# An antibody Fv against a phage tail assembly protein

The target is a phage tail assembly protein from Actinomycetes, possibly a single domain of it.

Target sequence: MPEKTPQDRKAKDGGHRFTVGGKTYTLPAISEDAAAQIPGGYMYDAAMKPDDDMAQLRLAFATLEAAKPSPAALTALKSLPAPQMLEVIGAWMGESSGSSD

Starting Fv: VH: EVQLVESGGGLVQPKGSLKLSCATSGFTFSDHAMHWVRQAPGKDLEWVARISSKENGSATYYAASVKDRITISRDDSQSMLYLEMNSLRSEDTAMYYCVRLFDDEDPNPNAFWGQGTTLTVSS VL: EIQMTQTTSSLSASLGDRVTISCRASQDFRGVANWYQQQPDGAVKLLIYYTSMLASGVPSRFSGSGSGTDYSLTITNLEQEDIATYFCQQSGFLTMTFGGGTKLEIK

A model of the two together, with the target as the first chain:
């Protein structure tokens, strides 16, 4: 089966679910093609500055943009208090490459 | 000469509480995020918690295994890092390390670990 | 969650030998890995950052390499002080993930 069929995409989508105000949203898994669009400089800075919050967040949001979440999911994510937002982002990034590239 | 010195470990009963300290010197403490990492006897190193620099609001982030039982905090005026642990369990028995990671803008990039302090939770 | 695997838990070698310790990341999250040395007394220091860069004060007989998900640490001309446990590590989003360690013994 080609990996691009609707059923194969759903089977490979490990997307991360999170809840805001009783409603559930999904951050989509990042594909290999989308990951290739992340700026190399953000990858470098995050790796060389592991404790620089801004370097980490720039990479995280570039990754999120590459994954193309729905506007509703993105708005919901941004509405969370910062600690909860960081937890969702961290869990999502840890799950984003759950499918084989 | 960056130095990190942990203290406050000891023997504690299950469901007890303990607060670990890390005294720091040799760098501008408030400019750096800090971590706690632990290692149970004969086991892997396990990251526990992070607190961001003062400029980044001292934001906290925890491993899922310890969330809701552990609080990381800092006192920038005294250059001290803390880890308060509650509802202790036998699996919390470990050597606890205070850690500052590297930054490539440092002319001599390095990561710094304290000597560790041991927490033992008796059965 | 990023996982780091060191399939070799212990390794014996002779003084003067060259050894290579392997590590695999469960995902190509950052494309880099760091290496730490833990002495028998528990003291930990950084050896290698960004896959191949030596931390300050580390002898040039240590080297690192790798890309994607596969990383290695090479030690040449083994010396007595190299008896230690070696951990690979990768940073996730605000986190640290460690391999299970490879204990090196000199025989």
């Amino acid at each position: 089966m080609p990996e691009k069929t609707p059923q194969d995409r759903k089977a490979k989508d490990g997307g991360h679910r999170f809840t805001v105000g009783g409603k559930t949203y999904t951050l989509p898994a990042i594909s290999e093609d989308a990951a290739a669009q992340i700026p190399g400089g953000y990858m470098y800075d995050a790796a060389m500055k592991p404790d620089d919050d801004m370097a980490q967040l720039r990479l995280a949001f570039a990754t999120l943009e590459a994954a193309k979440p729905s506007p509703a999911a993105l708005t919901a994510l941004k509405s969370l208090p910062a600690p909860q937002m960081l937890e969702v982002i961290g869990a999502w990034m840890g799950e984003s490459s759950g499918s084989s590239d | 000469e960056v130095q990190l010195v942990e203290s406050g470990g000891g023997l504690v009963q299950p469901k007890g509480s303990l607060k670990l300290s890390c005294a720091t010197s040799g760098f501008t403490f408030s400019d750096h995020a800090m971590h706690w990492v632990r290692q149970a006897p004969g086991k892997d190193l396990e990251w526990v918690a992070r607190i961001s620099s003062k400029e980044n609001g001292s934001a906290t982030y925890y491993a899922a295994s310890v969330k809701d039982r552990i609080t990381i905090s800092r006192d920038d005026s005294q250059s001290m890092l803390y880890l308060e642990m509650n509802s202790l369990r036998s699996e919390d028995t470990a050597m606890y390390y205070c850690v500052r990671l590297f930054d490539d803008e440092d002319p001599n990039p390095n990561a710094f670990w304290g000597q560790g302090t041991t927490l033992t939770v008796s059965s | 969650e990023i996982q780091m695997t060191q399939t070799t838990s212990s390794l014996s070698a002779s003084l003067g030998d060259r050894v290579t310790i392997s590590c695999r990341a469960s995902q190509d999250f950052r494309g880099v890995a760091n290496w730490y040395q833990q002495q028998p007394d528990g003291a930990v220091k950084l050896l290698i950052y960004y896959t191949s860069m030596l931390a300050s004060g580390v002898p040039s007989r240590f080297s690192g390499s790798g890309s994607g998900t596969d990383y290695s640490l090479t030690i040449t001309n083994l010396e007595q002080e190299d008896i230690a446990t070696y951990f690979c590590q990768q940073s996730g989003f605000l986190t640290m993930t460690f391999g299970g360690g490879t204990k090196l013994e000199i025989k």

The site combines helical surface, including M48, Q56, L57 and L86, with two loops, K49 to D52 and G94 onward. Numbering is sequential along each chain. Binder residues are marked heavy or light, and unmarked residues are the target's. Every structure and binding effect here is computed, not measured. Each design mutates the template, the best design so far.

## The CDR3 loops and light CDR2

Against the target, heavy F102Y + light L94F is predicted to perform better than the starting Fv. Heavy Y102 still rests on M48 and P50, and its hydroxyl offers a hydrogen bond to the A47 backbone. Light F94 extends from Q56 to D53 and L57. Either gain could be responsible, and both mutations enter the template.

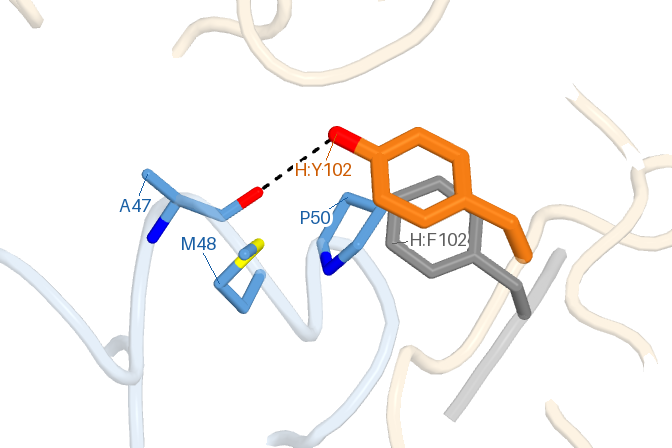
Heavy F102Y beside A47, M48 and P50, with the old side chain gray, the new one orange and target residues blue. The close-ups each come from a single predicted structure, whose polar contacts are dashed; the description keeps to bonds found in a majority of the models.

One would expect light Y50F + light F93Y to bind more weakly than the template. Light F50 keeps the tyrosine's contacts with Y44, A47 and M48. Light Y93 gains M93 but leaves Q56, L57, A60 and L86, suggesting that a hydroxyl suits this largely nonpolar patch poorly.

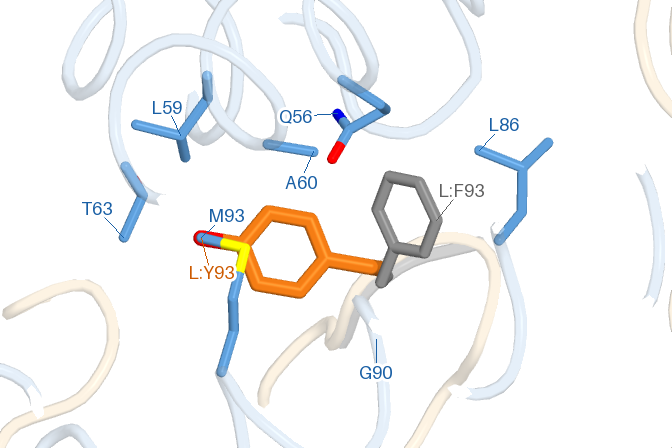
Light F93Y with Q56, A60, L86, G90 and M93.

Put simply, heavy L101F + heavy Y102P makes the Fv stick far less tightly in the prediction. No reliable pose emerges, so the new contacts are unknown. The template uses these positions to cover M48, P50 and D51; proline removes a ring and hydroxyl and may distort the loop.

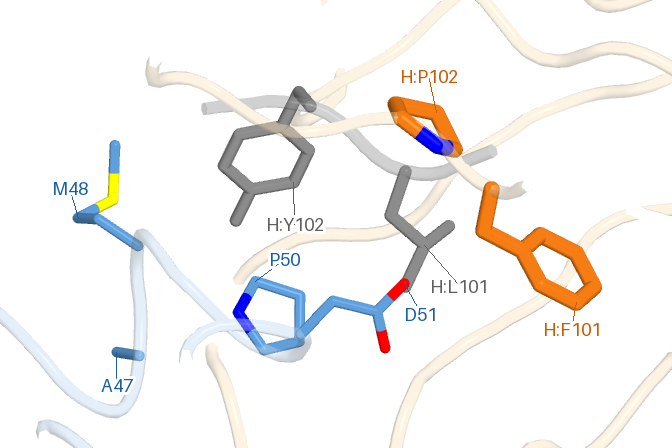
Heavy L101F + heavy Y102P near A47, M48, P50 and D51.

With heavy D103L + light F93W introduced, predicted affinity falls sharply. Heavy L103 gives up K49 and only grazes D51 and D52, while its neighbors lose hydrogen bonds to the A47 and M48 backbone. The bulkier light W93 trades L57 and L86 for L59 and M93. Either mutation could be at fault.

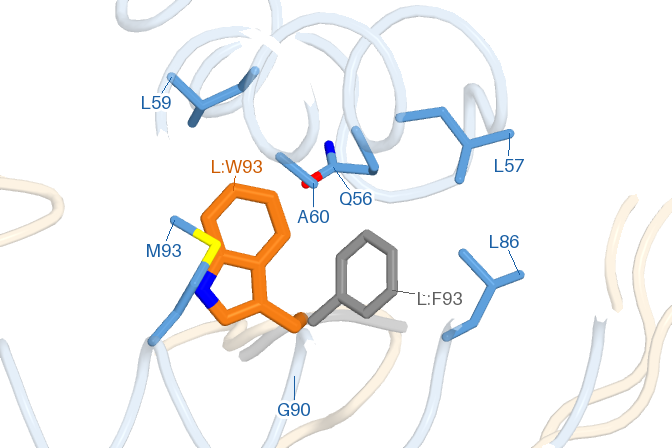
Light F93W among Q56, L57, L59, A60, L86 and M93.

Light M53L + light S91N, applied to the template, yields a tighter predicted binder. Light L53 meets M48, where methionine has no lasting contact, and light N91 settles against P50, which serine only brushes. Fuller coverage here plausibly outweighs the lost hydrogen bond from light R30 to Q56. Both mutations carry forward.

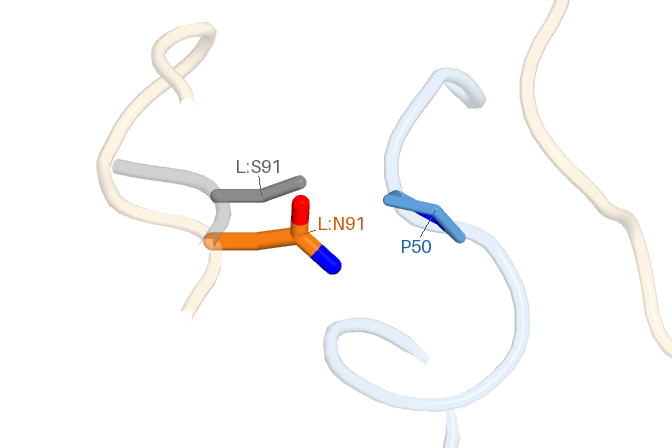
Light S91N next to P50.

## Aromatic contacts and heavy CDR3

Against the target, light F29V + light Y50E is predicted to perform far worse than the template, and its placement is uncertain. Light F29 normally touches I30, I38, T63 and M93, while light Y50 covers Y44, A47 and M48. Shrinking one ring and replacing the other with a charge probably sacrifices hydrophobic burial.

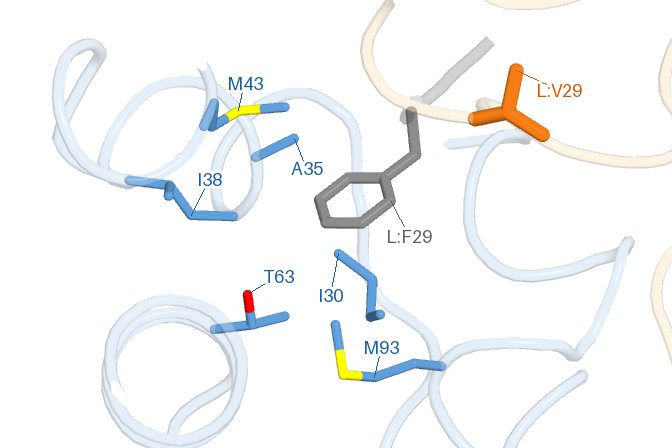
Light F29V, laid onto the template's pose, near I30, I38, T63 and M93.

One would expect heavy L101Y + light Y50W to bind more weakly than the template. Heavy Y101 keeps P50 but loses D51, and light W50 loses A47. The pose moves, and heavy H35 and heavy R50 lose hydrogen bonds to D51, although heavy H32 gains one. The larger side chains may crowd the site.

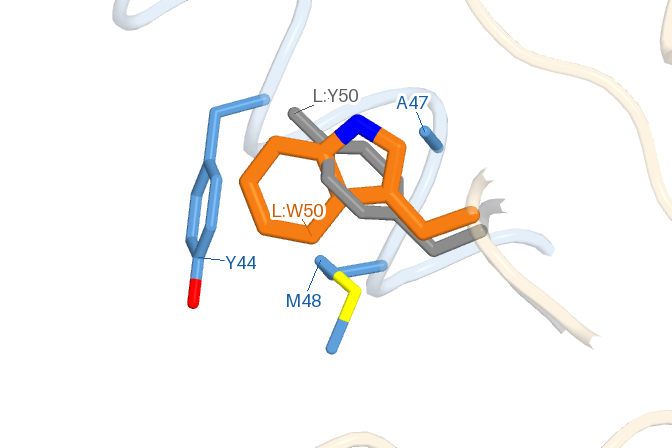
Light Y50W with Y44, A47 and M48.

Heavy D103S + heavy D104A makes the Fv stick more tightly in the model. Both positions largely release K49, but heavy A104 keeps its backbone hydrogen bond and packing with M48. Light R30 regains Q56, light F94 regains L57, and heavy W47 reaches S97. Shedding negative charge near an acidic target loop may help. This design becomes the template.

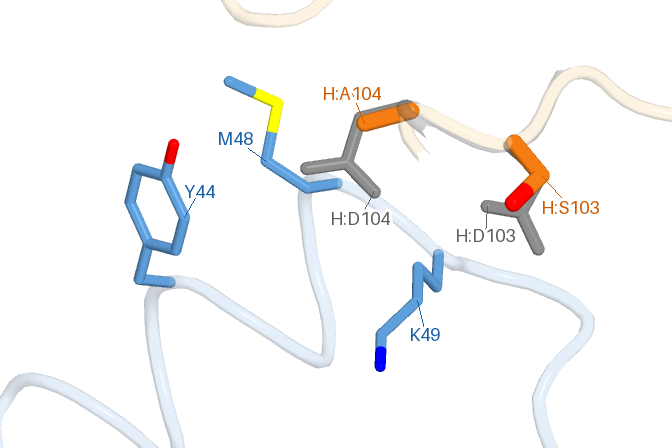
Heavy D103S + heavy D104A beside Y44, M48 and K49.

With heavy Y102K + light F93Y introduced, computed affinity drops steeply. Heavy K102 bonds to the backbone of M48 instead of A47 and loses P50, while heavy A104 loses its bond to M48. Light Y93 again abandons Q56, L57 and L86, consistent with a preference for phenylalanine, though neither design tests it alone.

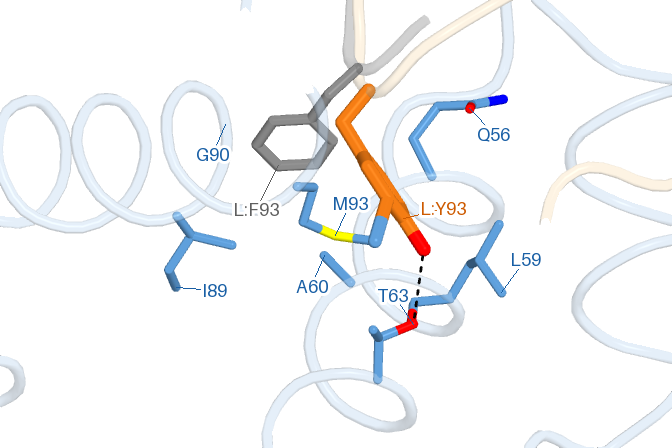
Light F93Y near Q56, A60, G90 and M93.

## The CDR1 and CDR2 loops

Heavy A33Y + light F29Y yields a much looser predicted binder. Heavy Y33 keeps D51 and adds a hydrogen bond to D53; light Y29 bonds to the M93 backbone but leaves L59 and T63. The Fv shifts, and heavy R50 loses its salt bridge and hydrogen bond to D51, which the new bonds apparently cannot repay.

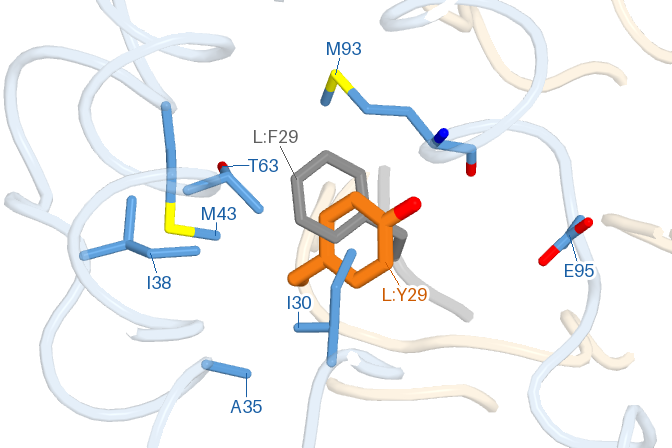
Light F29Y among I30, I38, T63 and M93.

Against the target, heavy R50V + heavy L101N is predicted to perform far worse than the template. Valine cannot replace the arginine's salt bridges to D51 and D53 and makes no stable contact. Heavy N101 keeps only P50, and the pose changes. The acidic pair's loss of a positive partner is a likely cause.

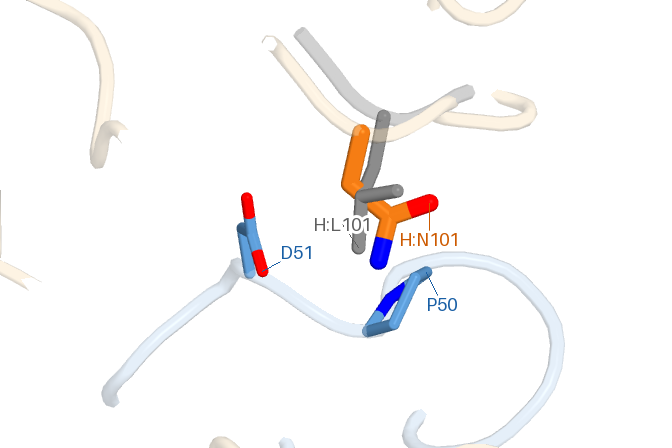
Heavy L101N beside P50 and D51.

One would expect light Y50W + light L53W to bind much more weakly than the template. Both tryptophans keep their predecessors' partners, including M48, so local contacts do not explain the result. Farther away, light R30 loses its salt bridge to E95 and heavy W47 leaves S97.

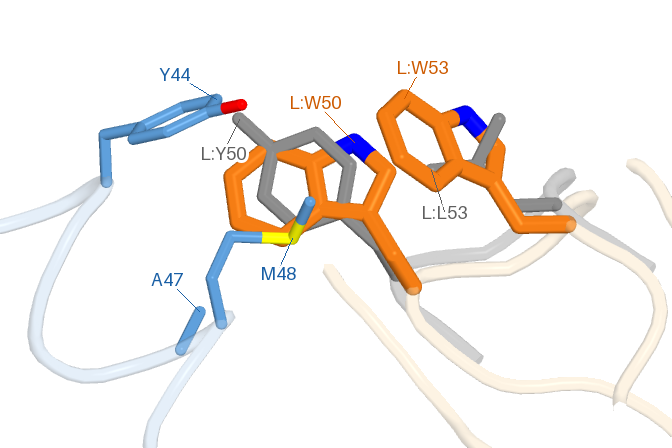
Light Y50W + light L53W against Y44, A47 and M48.

Put simply, heavy S52R + light R30G is predicted to loosen binding greatly. Heavy R52 upgrades a hydrogen bond with D53 to a salt bridge, but light G30 forfeits Q56 and E95 and scarcely reaches M43. The Fv also moves, and heavy R50 loses the D51 backbone. These losses seem to outweigh the new charge pair.

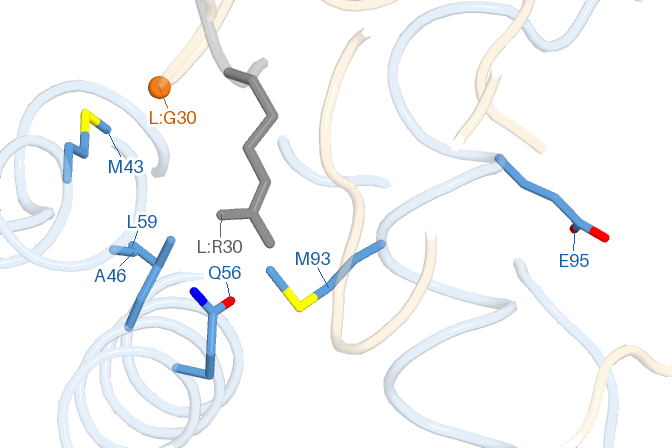
Light R30G with M43, Q56 and E95.

With light R30Y + light T95P introduced, predicted affinity falls a long way, and no dependable complex is modelled. Tyrosine cannot reproduce the arginine's salt bridge to E95. Proline replaces a threonine lying against S97 and may reshape light CDR3. Their effects cannot be separated.

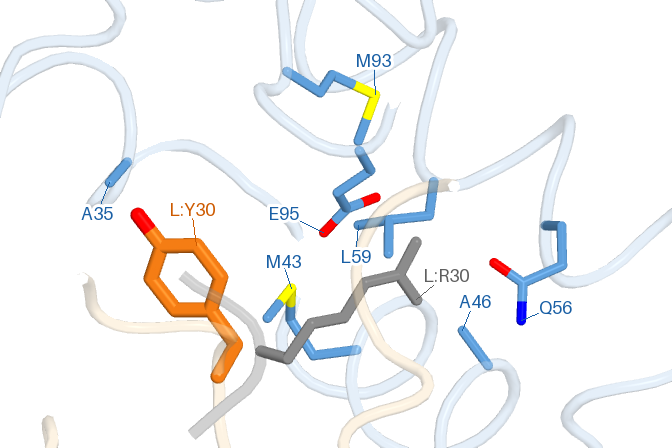
Light R30Y, laid onto the template's pose, near Q56, L59, M93 and E95.

## Around target P50

Light N91D + light F94M yields a predicted binder about equivalent to the template, which stays unchanged. Light D91 only skims A46, A47 and P50, whereas light M94 preserves the contacts with D53, Q56 and L57. In the shifted pose, heavy R50 gains a bond to the P50 backbone, perhaps offsetting the losses.

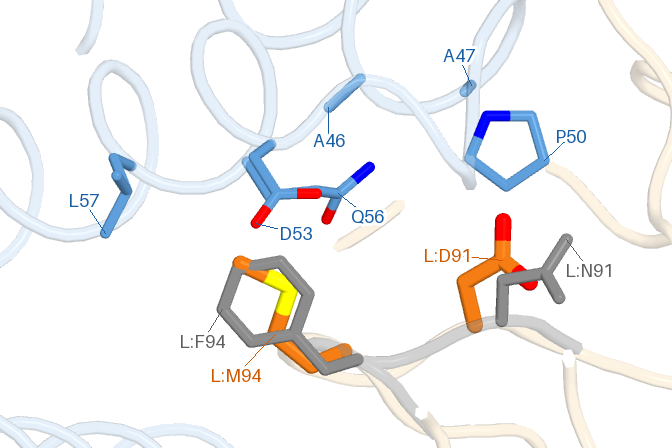
Light N91D + light F94M with P50, D53, Q56 and L57.

Against the target, heavy L101I + light Y49I is predicted to perform far worse than the template. Heavy I101 still touches P50 and D51, but the pose moves and heavy H35 lets go of D51. Light I49 loses the tyrosine's contact with M48. Altered branching, the missing ring, or both may be responsible.

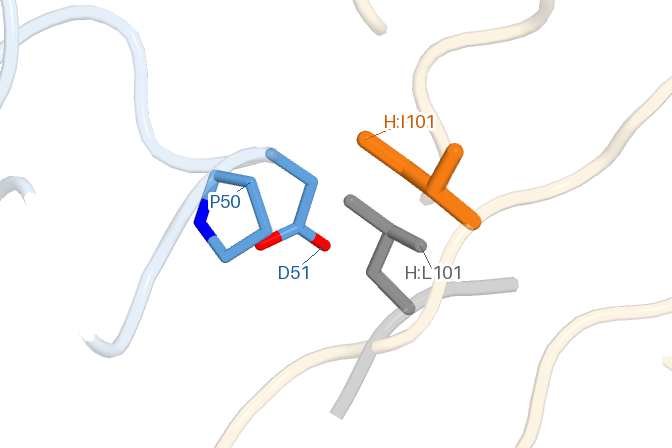
Heavy L101I beside P50 and D51.

## The whole interface

The best design carries heavy F102Y + D103S + D104A and light M53L + S91N + L94F. It is predicted to bind far better than the starting Fv, with a confidently modelled interface.

Final Fv: VH: EVQLVESGGGLVQPKGSLKLSCATSGFTFSDHAMHWVRQAPGKDLEWVARISSKENGSATYYAASVKDRITISRDDSQSMLYLEMNSLRSEDTAMYYCVRLYSAEDPNPNAFWGQGTTLTVSS VL: EIQMTQTTSSLSASLGDRVTISCRASQDFRGVANWYQQQPDGAVKLLIYYTSLLASGVPSRFSGSGSGTDYSLTITNLEQEDIATYFCQQNGFFTMTFGGGTKLEIK

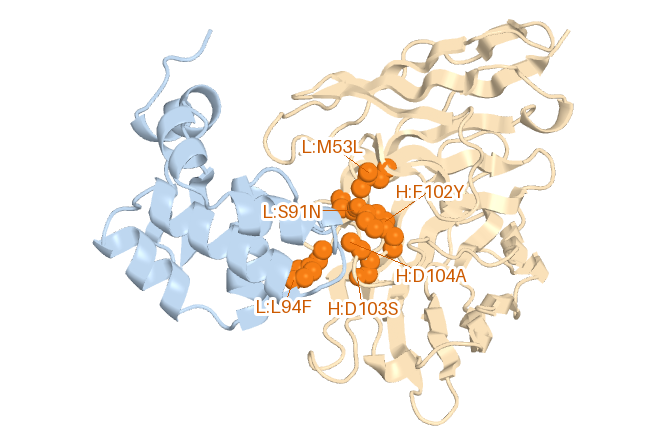
The final complex, with the target pale blue, the binder pale orange and side chains that differ from the start as orange spheres.

Because mutations come in pairs, preferences at single positions are inferences. The predictions favor close hydrophobic cover for M48 and P50: tyrosines at heavy 102, light 49 and light 50, and leucines at heavy 101 and light 53. Small neutral residues suit heavy 103 and 104, the latter bonding through its backbone.

They also favor phenylalanine at light 29 and 93 against the nonpolar helical surface, and phenylalanine or possibly methionine at light 94 beside L57. The acidic residues want polar partners: heavy R50 for D51 and D53, heavy H35 for D51, and light R30 for E95.

The predictions disfavor designs that remove those arginines, replace heavy L101 or Y102, put tryptophan at light 50 or 93, or add a hydroxyl at light 29 or 93. An extra hydrogen bond or salt bridge appears to be a poor trade when it comes with a looser hold on D51.